A histidine sits on a helix, with a cysteine beside it and leucines and isoleucines nearby. It is the only histidine in the site we are looking at, which makes it a good landmark on our target, a pentatricopeptide repeat-containing protein from Solanum.

Here is the target sequence, which may be just one domain of the protein: MEVESLKLFEQFQEIGLKPDKLTFPIVLKICGHCLMIGTGGSLHLMAVKSGFSSDLHVNNTLLRMYARFGLIRFARQLFDEMLERDIVSWSSMMAAYVHWSDT

And here is our starting design, a minibinder of 81 residues: PESPEERRRRAIAAFVNSMSPEQLRRMADQLEELIANEEKSKNPNVQKIMKLLARILLRAHEKYPGLLSEEEARRARAVLQ

Every structure and binding outcome that follows is computed by a predictive model, and none is measured. Each variant makes one replacement in the running best, which at first is the starting design.

## Variant 1: E33R

When introduced into this binder, E33R is predicted to impair binding to the target. The replacement reverses a charge on the binder's second helix, from negative glutamate to positive arginine. Neither the starting design nor this variant can be placed on the target with confidence, so we have no trustworthy contacts to explain the drop. We keep the glutamate.

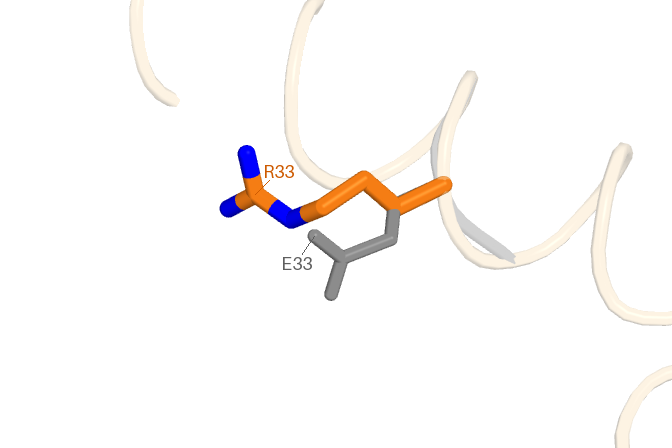
Here is E33R, with the old binder laid onto the new pose, the old side chain in gray and the new one in orange; target residues would be blue, but none is close enough to be drawn. Here and below, any dashes link polar atoms that lie close in one sampled model; the text follows the consensus of the predictions, so the two can differ.

## Variant 2: N45S

The N45S variant of the binder loses predicted affinity. We are now on the fourth helix, exchanging asparagine's amide for the shorter hydroxyl side chain of serine. Both can form hydrogen bonds, though serine has less reach. Because the binder's position is uncertain before and after, we cannot say whether reach is what matters. Asparagine stays.

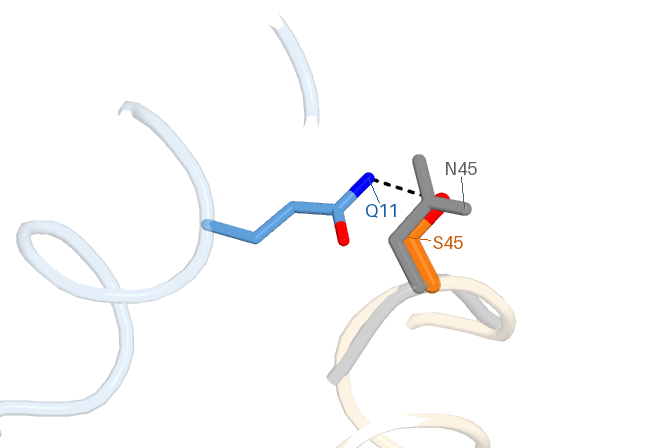
N45S is shown with target Q11, the old binder overlaid on the new pose.

## Variant 3: I49E

The computed effect of I49E on binding, judged against the running best, is a reduction. Further along the fourth helix, a branched hydrocarbon gives way to a carboxylate. Taking a charge out of water is generally costly, so this could hurt if the position needs to be buried. That is only an inference, since neither design docks in a reliable way. We set the variant aside.

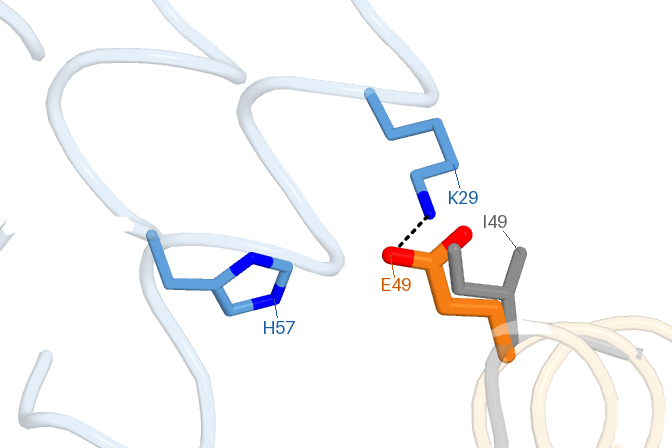
I49E appears with target K29 and H57, the old binder superimposed on the new pose.

## Variant 4: I49F

Putting I49F into the binder is expected to weaken binding. Phenylalanine keeps the position hydrophobic but brings a larger, flat ring, and again there is no dependable arrangement of the two chains to inspect. With glutamate and phenylalanine both falling short of isoleucine, we might infer that shape counts here as well as greasiness. The starting design is still the running best.

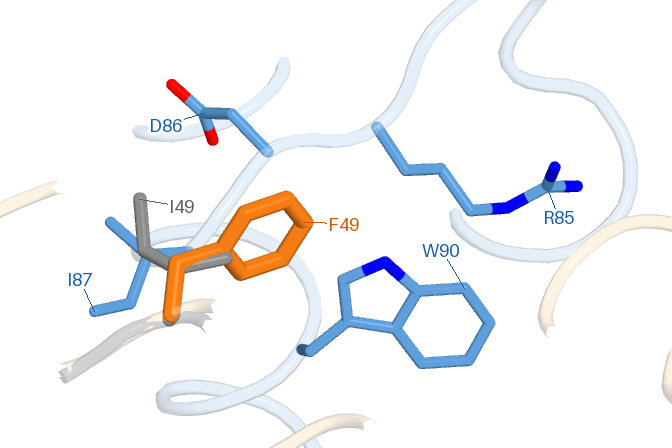
I49F is drawn with target R85, D86, I87 and W90, the old binder laid onto the new pose.

## Variant 5: M27D

The M27D variant loses affinity in the model. On the binder's second helix, a long, flexible, nonpolar methionine becomes a short, charged aspartate. Aspartate is poor at both hydrophobic packing and helix formation, and either weakness could contribute. With the docking unresolved for both designs, contacts cannot settle the matter, and we stay with methionine.

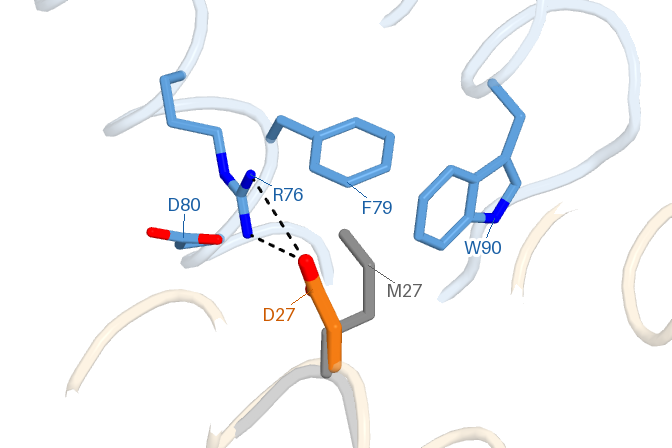
M27D is shown with target R76, F79, D80 and W90, the old binder overlaid on the new pose.

## Variant 6: R8K

Judged against the running best, the predicted effect of R8K is about neutral. This replacement on the first helix keeps the positive charge and trades a guanidinium group for an amine. The arginine has no contacts we can trust, whereas the variant can be placed, with its lysine just grazing target Q11. So faint a contact brings no clear advantage, and we do not carry it forward.

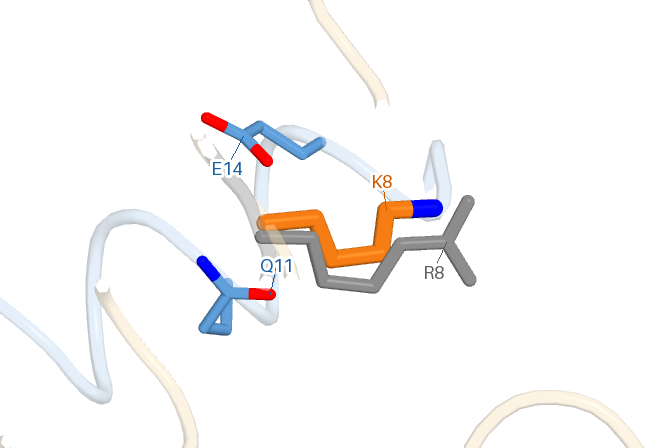
Here is R8K with target Q11 and E14.

## Variant 7: A11S

When introduced into this binder, A11S improves predicted binding. It adds a hydroxyl group to a small side chain on the first helix. With alanine the binder has no well-defined position on the target; with serine it has one, and binder S11 lies at the very edge of contact with target Q11.

A small polar group is a reasonable neighbor for a glutamine, but this slight touch hardly explains the gain. The A11S variant becomes the running best, and we now have a modelled interface to reason from.

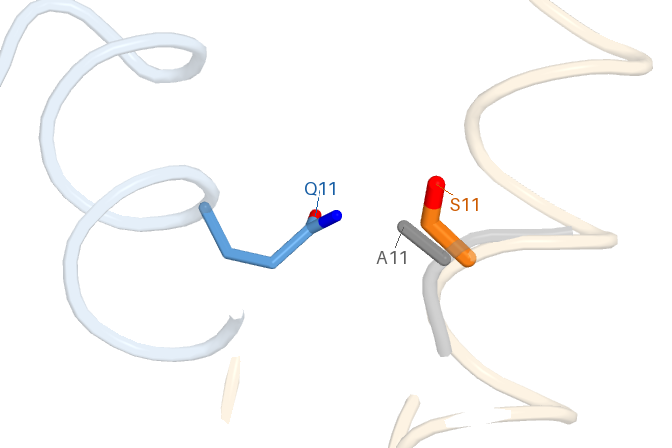
A11S is shown alongside target Q11.

## Variant 8: F15W

The F15W variant is predicted to keep roughly the same affinity. Binder F15, on the first helix, rests against target L8 and M36, and the larger tryptophan meets those same nonpolar side chains. Meanwhile, binder M19 loses its own contact with target M36. The extra ring area seems to find no new partner, and it may displace a neighbor. The running best is unchanged.

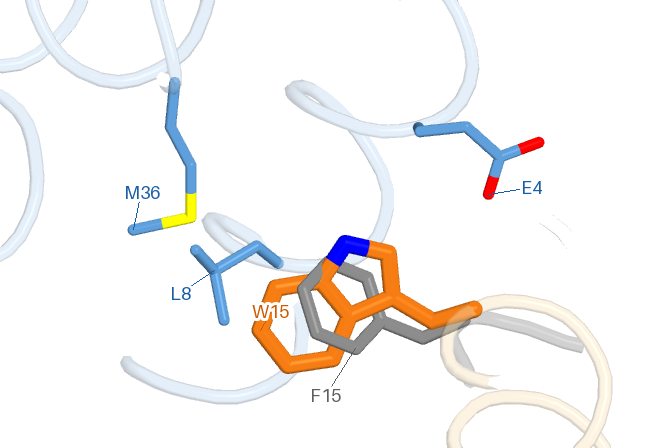
F15W appears with target E4, L8 and M36.

## Variant 9: Q30F

The modelled effect of Q30F on binding is a large reduction. In the running best, binder Q30 reaches from the second helix to lie against target I30 and H33, our landmark histidine. With phenylalanine there, the binder no longer has a reliable placement.

On paper, an aromatic ring looks like a good partner for isoleucine and histidine. A plausible reading is that this spot needs the slimmer, more flexible glutamine, or its polar tip. We keep the glutamine.

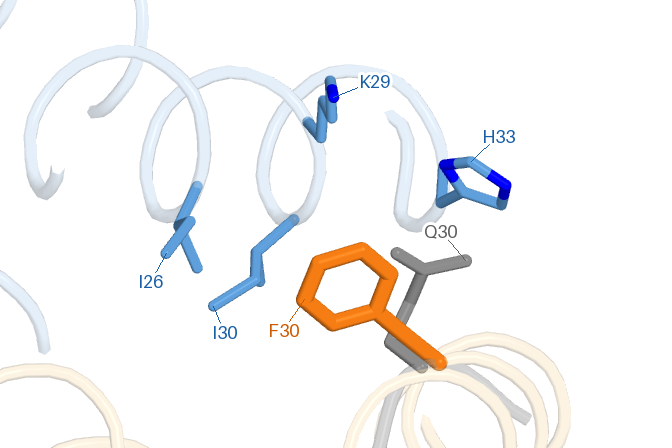
Q30F is drawn with target I26, K29, I30 and H33.

## Variant 10: I56V

Introducing I56V is predicted to impair binding. Binder I56, on the fourth helix, only brushes target L8, and valine is just one carbon smaller. Even so, the docking becomes uncertain. The marginal contact does not account for this well; perhaps isoleucine also helps hold the binder's own helices in position. We leave it in place.

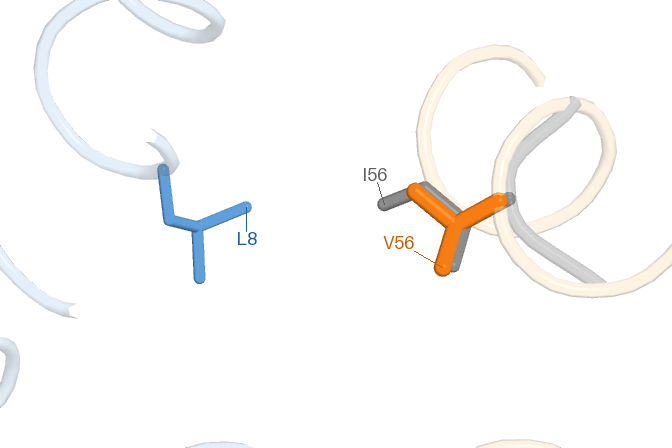
Here is I56V with target L8.

## Variant 11: V46T

The V46T variant loses computed affinity. Binder V46, also on the fourth helix, nestles against target L22 and I26, while the threonine version cannot be confidently positioned. This is an instructive comparison, because the two side chains have almost the same shape, with a hydroxyl standing in for a methyl. The likely cost is therefore polarity, since leucine and isoleucine side chains offer a hydroxyl nothing to bond with. Valine stays.

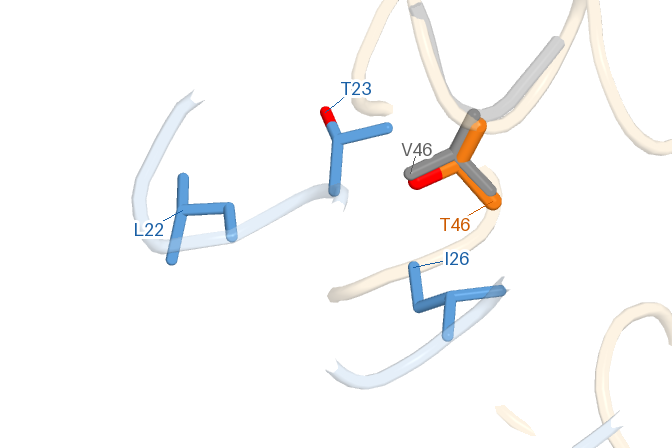
V46T is shown with target L22, T23 and I26.

## Variant 12: M27H

Against the running best, the expected effect of M27H is a steep drop in binding. Binder M27 lies against target C34 and M36, both sulfur-containing and largely nonpolar. With histidine, we lose any dependable picture of the complex.

Remember that aspartate also fares worse here, in the starting design. Together, the results suggest that this position prefers a pliable hydrophobic chain to a polar group, whether that is a short acid or a rigid ring. We retain methionine.

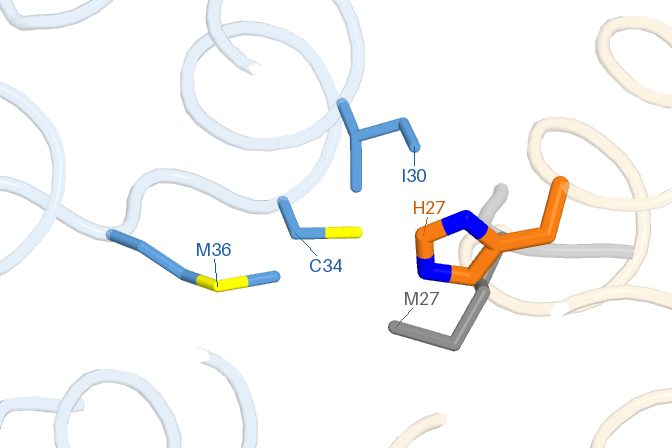
M27H appears with target I30, C34 and M36.

## Variant 13: A14G

When introduced into this binder, A14G is predicted to improve binding. On the first helix, binder A14 makes only glancing contact with target K7, and the glycine makes equally light contact with target E4.

Glycine usually destabilizes a helix, and these contacts do not explain why it helps. Removing the methyl group might let the helix settle differently against the target, but that is conjecture. We carry A14G forward together with A11S.

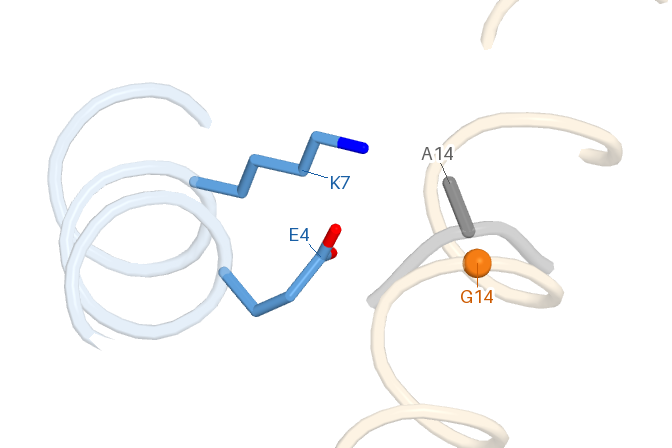
A14G is drawn with target E4 and K7.

## Variant 14: F15L

The F15L variant gains a great deal of predicted affinity. Where phenylalanine lies against target L8 and M36, leucine keeps L8 and exchanges M36 for target K7, whose long hydrocarbon stem can support nonpolar packing. The change is felt elsewhere too: binder I12 now meets target Q11, while binder N45 gives up its contact with target L17.

Tryptophan and phenylalanine perform about alike at this position, so added bulk seems to buy nothing. We can infer that the smaller, nonaromatic leucine lets the binder's first helix fit better along the target helix bearing K7, L8 and Q11, although we only see it with serine and glycine already in place. F15L joins them in the running best.

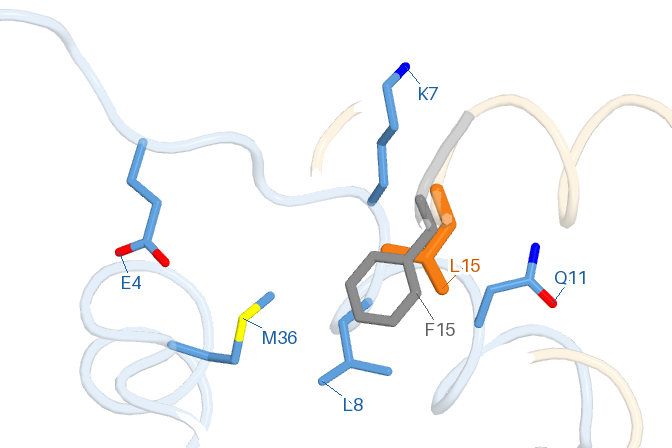
Here is F15L with target E4, K7, L8, Q11 and M36.

## Variant 15: M19Q

The predicted effect of M19Q, judged against the running best, is a reduction in binding. Binder M19 sits in a loop and leans on target M36, and glutamine, which is of similar length, does the same. Elsewhere, binder I12 loses target Q11, and binder N45 shifts from target T23 to L17.

A polar amide is probably a poorer companion for the target's methionine, and the distant changes suggest that the binder shifts as a whole. We cannot separate those effects, and we do not adopt the replacement.

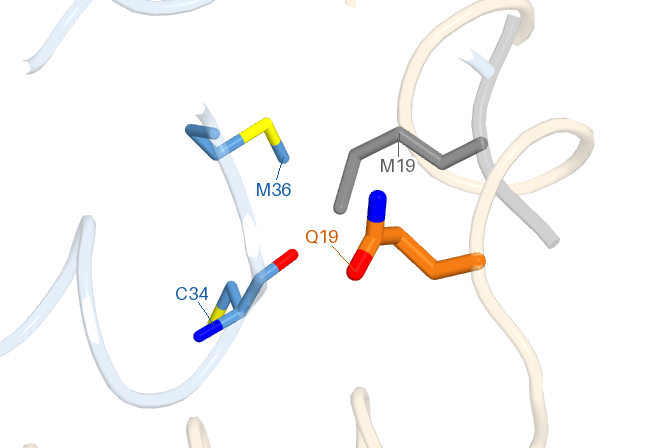
M19Q is shown with target C34 and M36.

## Variant 16: R26H

Placed in this binder, R26H has essentially no effect on modelled binding. From the second helix, binder R26 hydrogen-bonds to the backbone of target H33 and packs against target H33 and C34. The shorter histidine keeps only the packing with H33, and binder N45 also loses touch with target T23.

That these losses cost so little suggests that the arginine's hydrogen bond is dispensable, perhaps because water can take its place. With no gain from histidine, the running best keeps arginine.

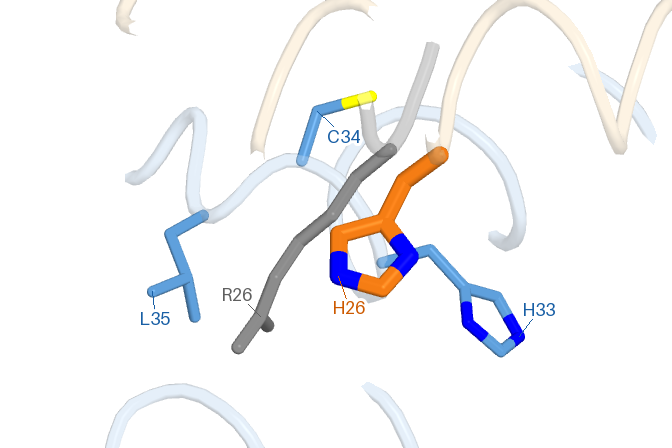
R26H appears with target H33, C34 and L35.

## Variant 17: I56Y

The I56Y variant suffers a large loss of predicted affinity. Isoleucine merely skims target L8, whereas tyrosine presses against target L8 and Q11 and forms a hydrogen bond to Q11. At the same time, binder I12 loses its contact with that glutamine.

So a side chain can gain contacts while the design gets worse. The bulky ring may intrude where the binder's first helix meets the target. Since the smaller valine is also unfavorable, this position appears to have a narrow tolerance for size and shape. Isoleucine remains.

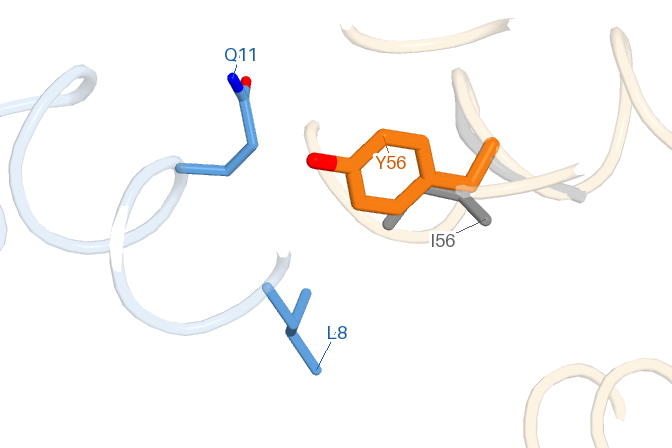
I56Y is drawn with target L8 and Q11.

## Variant 18: K48R

The computed effect of K48R on binding is about neutral. Binder K48, on the fourth helix, rests on target I15, presumably through its hydrocarbon stem. Arginine keeps the charge but only lightly touches target I15 and G16. Neither forms a salt bridge with the target, and the looser contact seems to matter little. We keep the lysine.

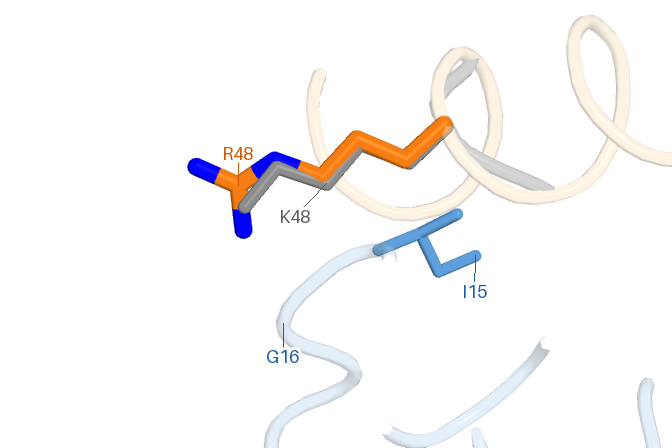
Here is K48R with target I15 and G16.

## What this target wants

The best design overall carries A11S/A14G/F15L. It is predicted to bind far better than the starting design, and its interface is modelled with confidence.

Here is its sequence: PESPEERRRRSIAGLVNSMSPEQLRRMADQLEELIANEEKSKNPNVQKIMKLLARILLRAHEKYPGLLSEEEARRARAVLQ

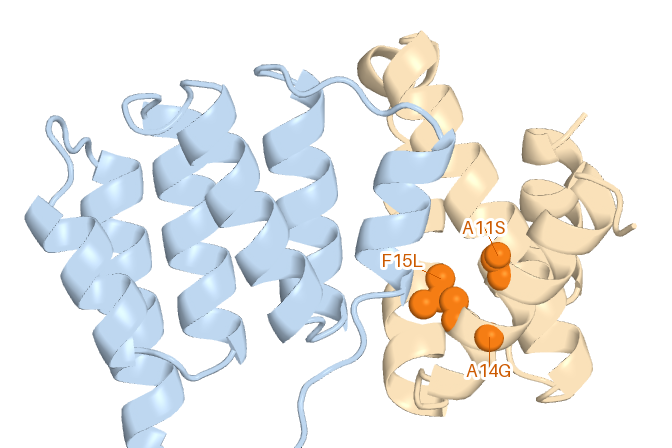
The whole final complex is shown with the target in pale blue, the binder in pale orange and the side chains that differ from the start as orange spheres.

The predictions favor a binder that covers the target's hydrophobic surface with aliphatic side chains, many of them from its fourth helix. Binder V46 meets target L22 and I26, and binder I49 sits among target L17, T23, I26 and V27. Binder L52 covers target Q11, F12 and I15, while binder L53 meets target I30. Around them, binder K40 and N43 lie against target L22, binder N45 against target T23, and binder K48 against target I15.

The second helix and the loop before it serve the region around our histidine. Here the predictions favor flexible side chains: methionines at binder positions 19 and 27, against target M36 and C34 respectively, and glutamine at 30, against target I30 and H33. Binder E33 forms a salt bridge with target K29, which in hindsight may explain why arginine is disfavored there. Binder Q23 and R26 hydrogen-bond to the target backbone at C34 and H33, and binder L34 rests on target I26. Some of these positions, including binder 23, 34, 52 and 53, are never varied, so their roles rest on the modelled structure alone.

On the first helix, where binder I12 meets target Q11, the predictions favor modest size: serine at 11, glycine at 14, and leucine at 15 against target K7 and L8. Across the binder, they tolerate lysine at 8, histidine at 26 and arginine at 48 without rewarding them.

What they advise against is polar replacements at binder positions 19, 27, 46 and 49, a positive charge at 33, shorter side chains at 45 and 56, and aromatic rings at 30, 49 and 56. Above all, they favor nonpolar side chains of moderate size, matched to the shape of the target's nonpolar surface.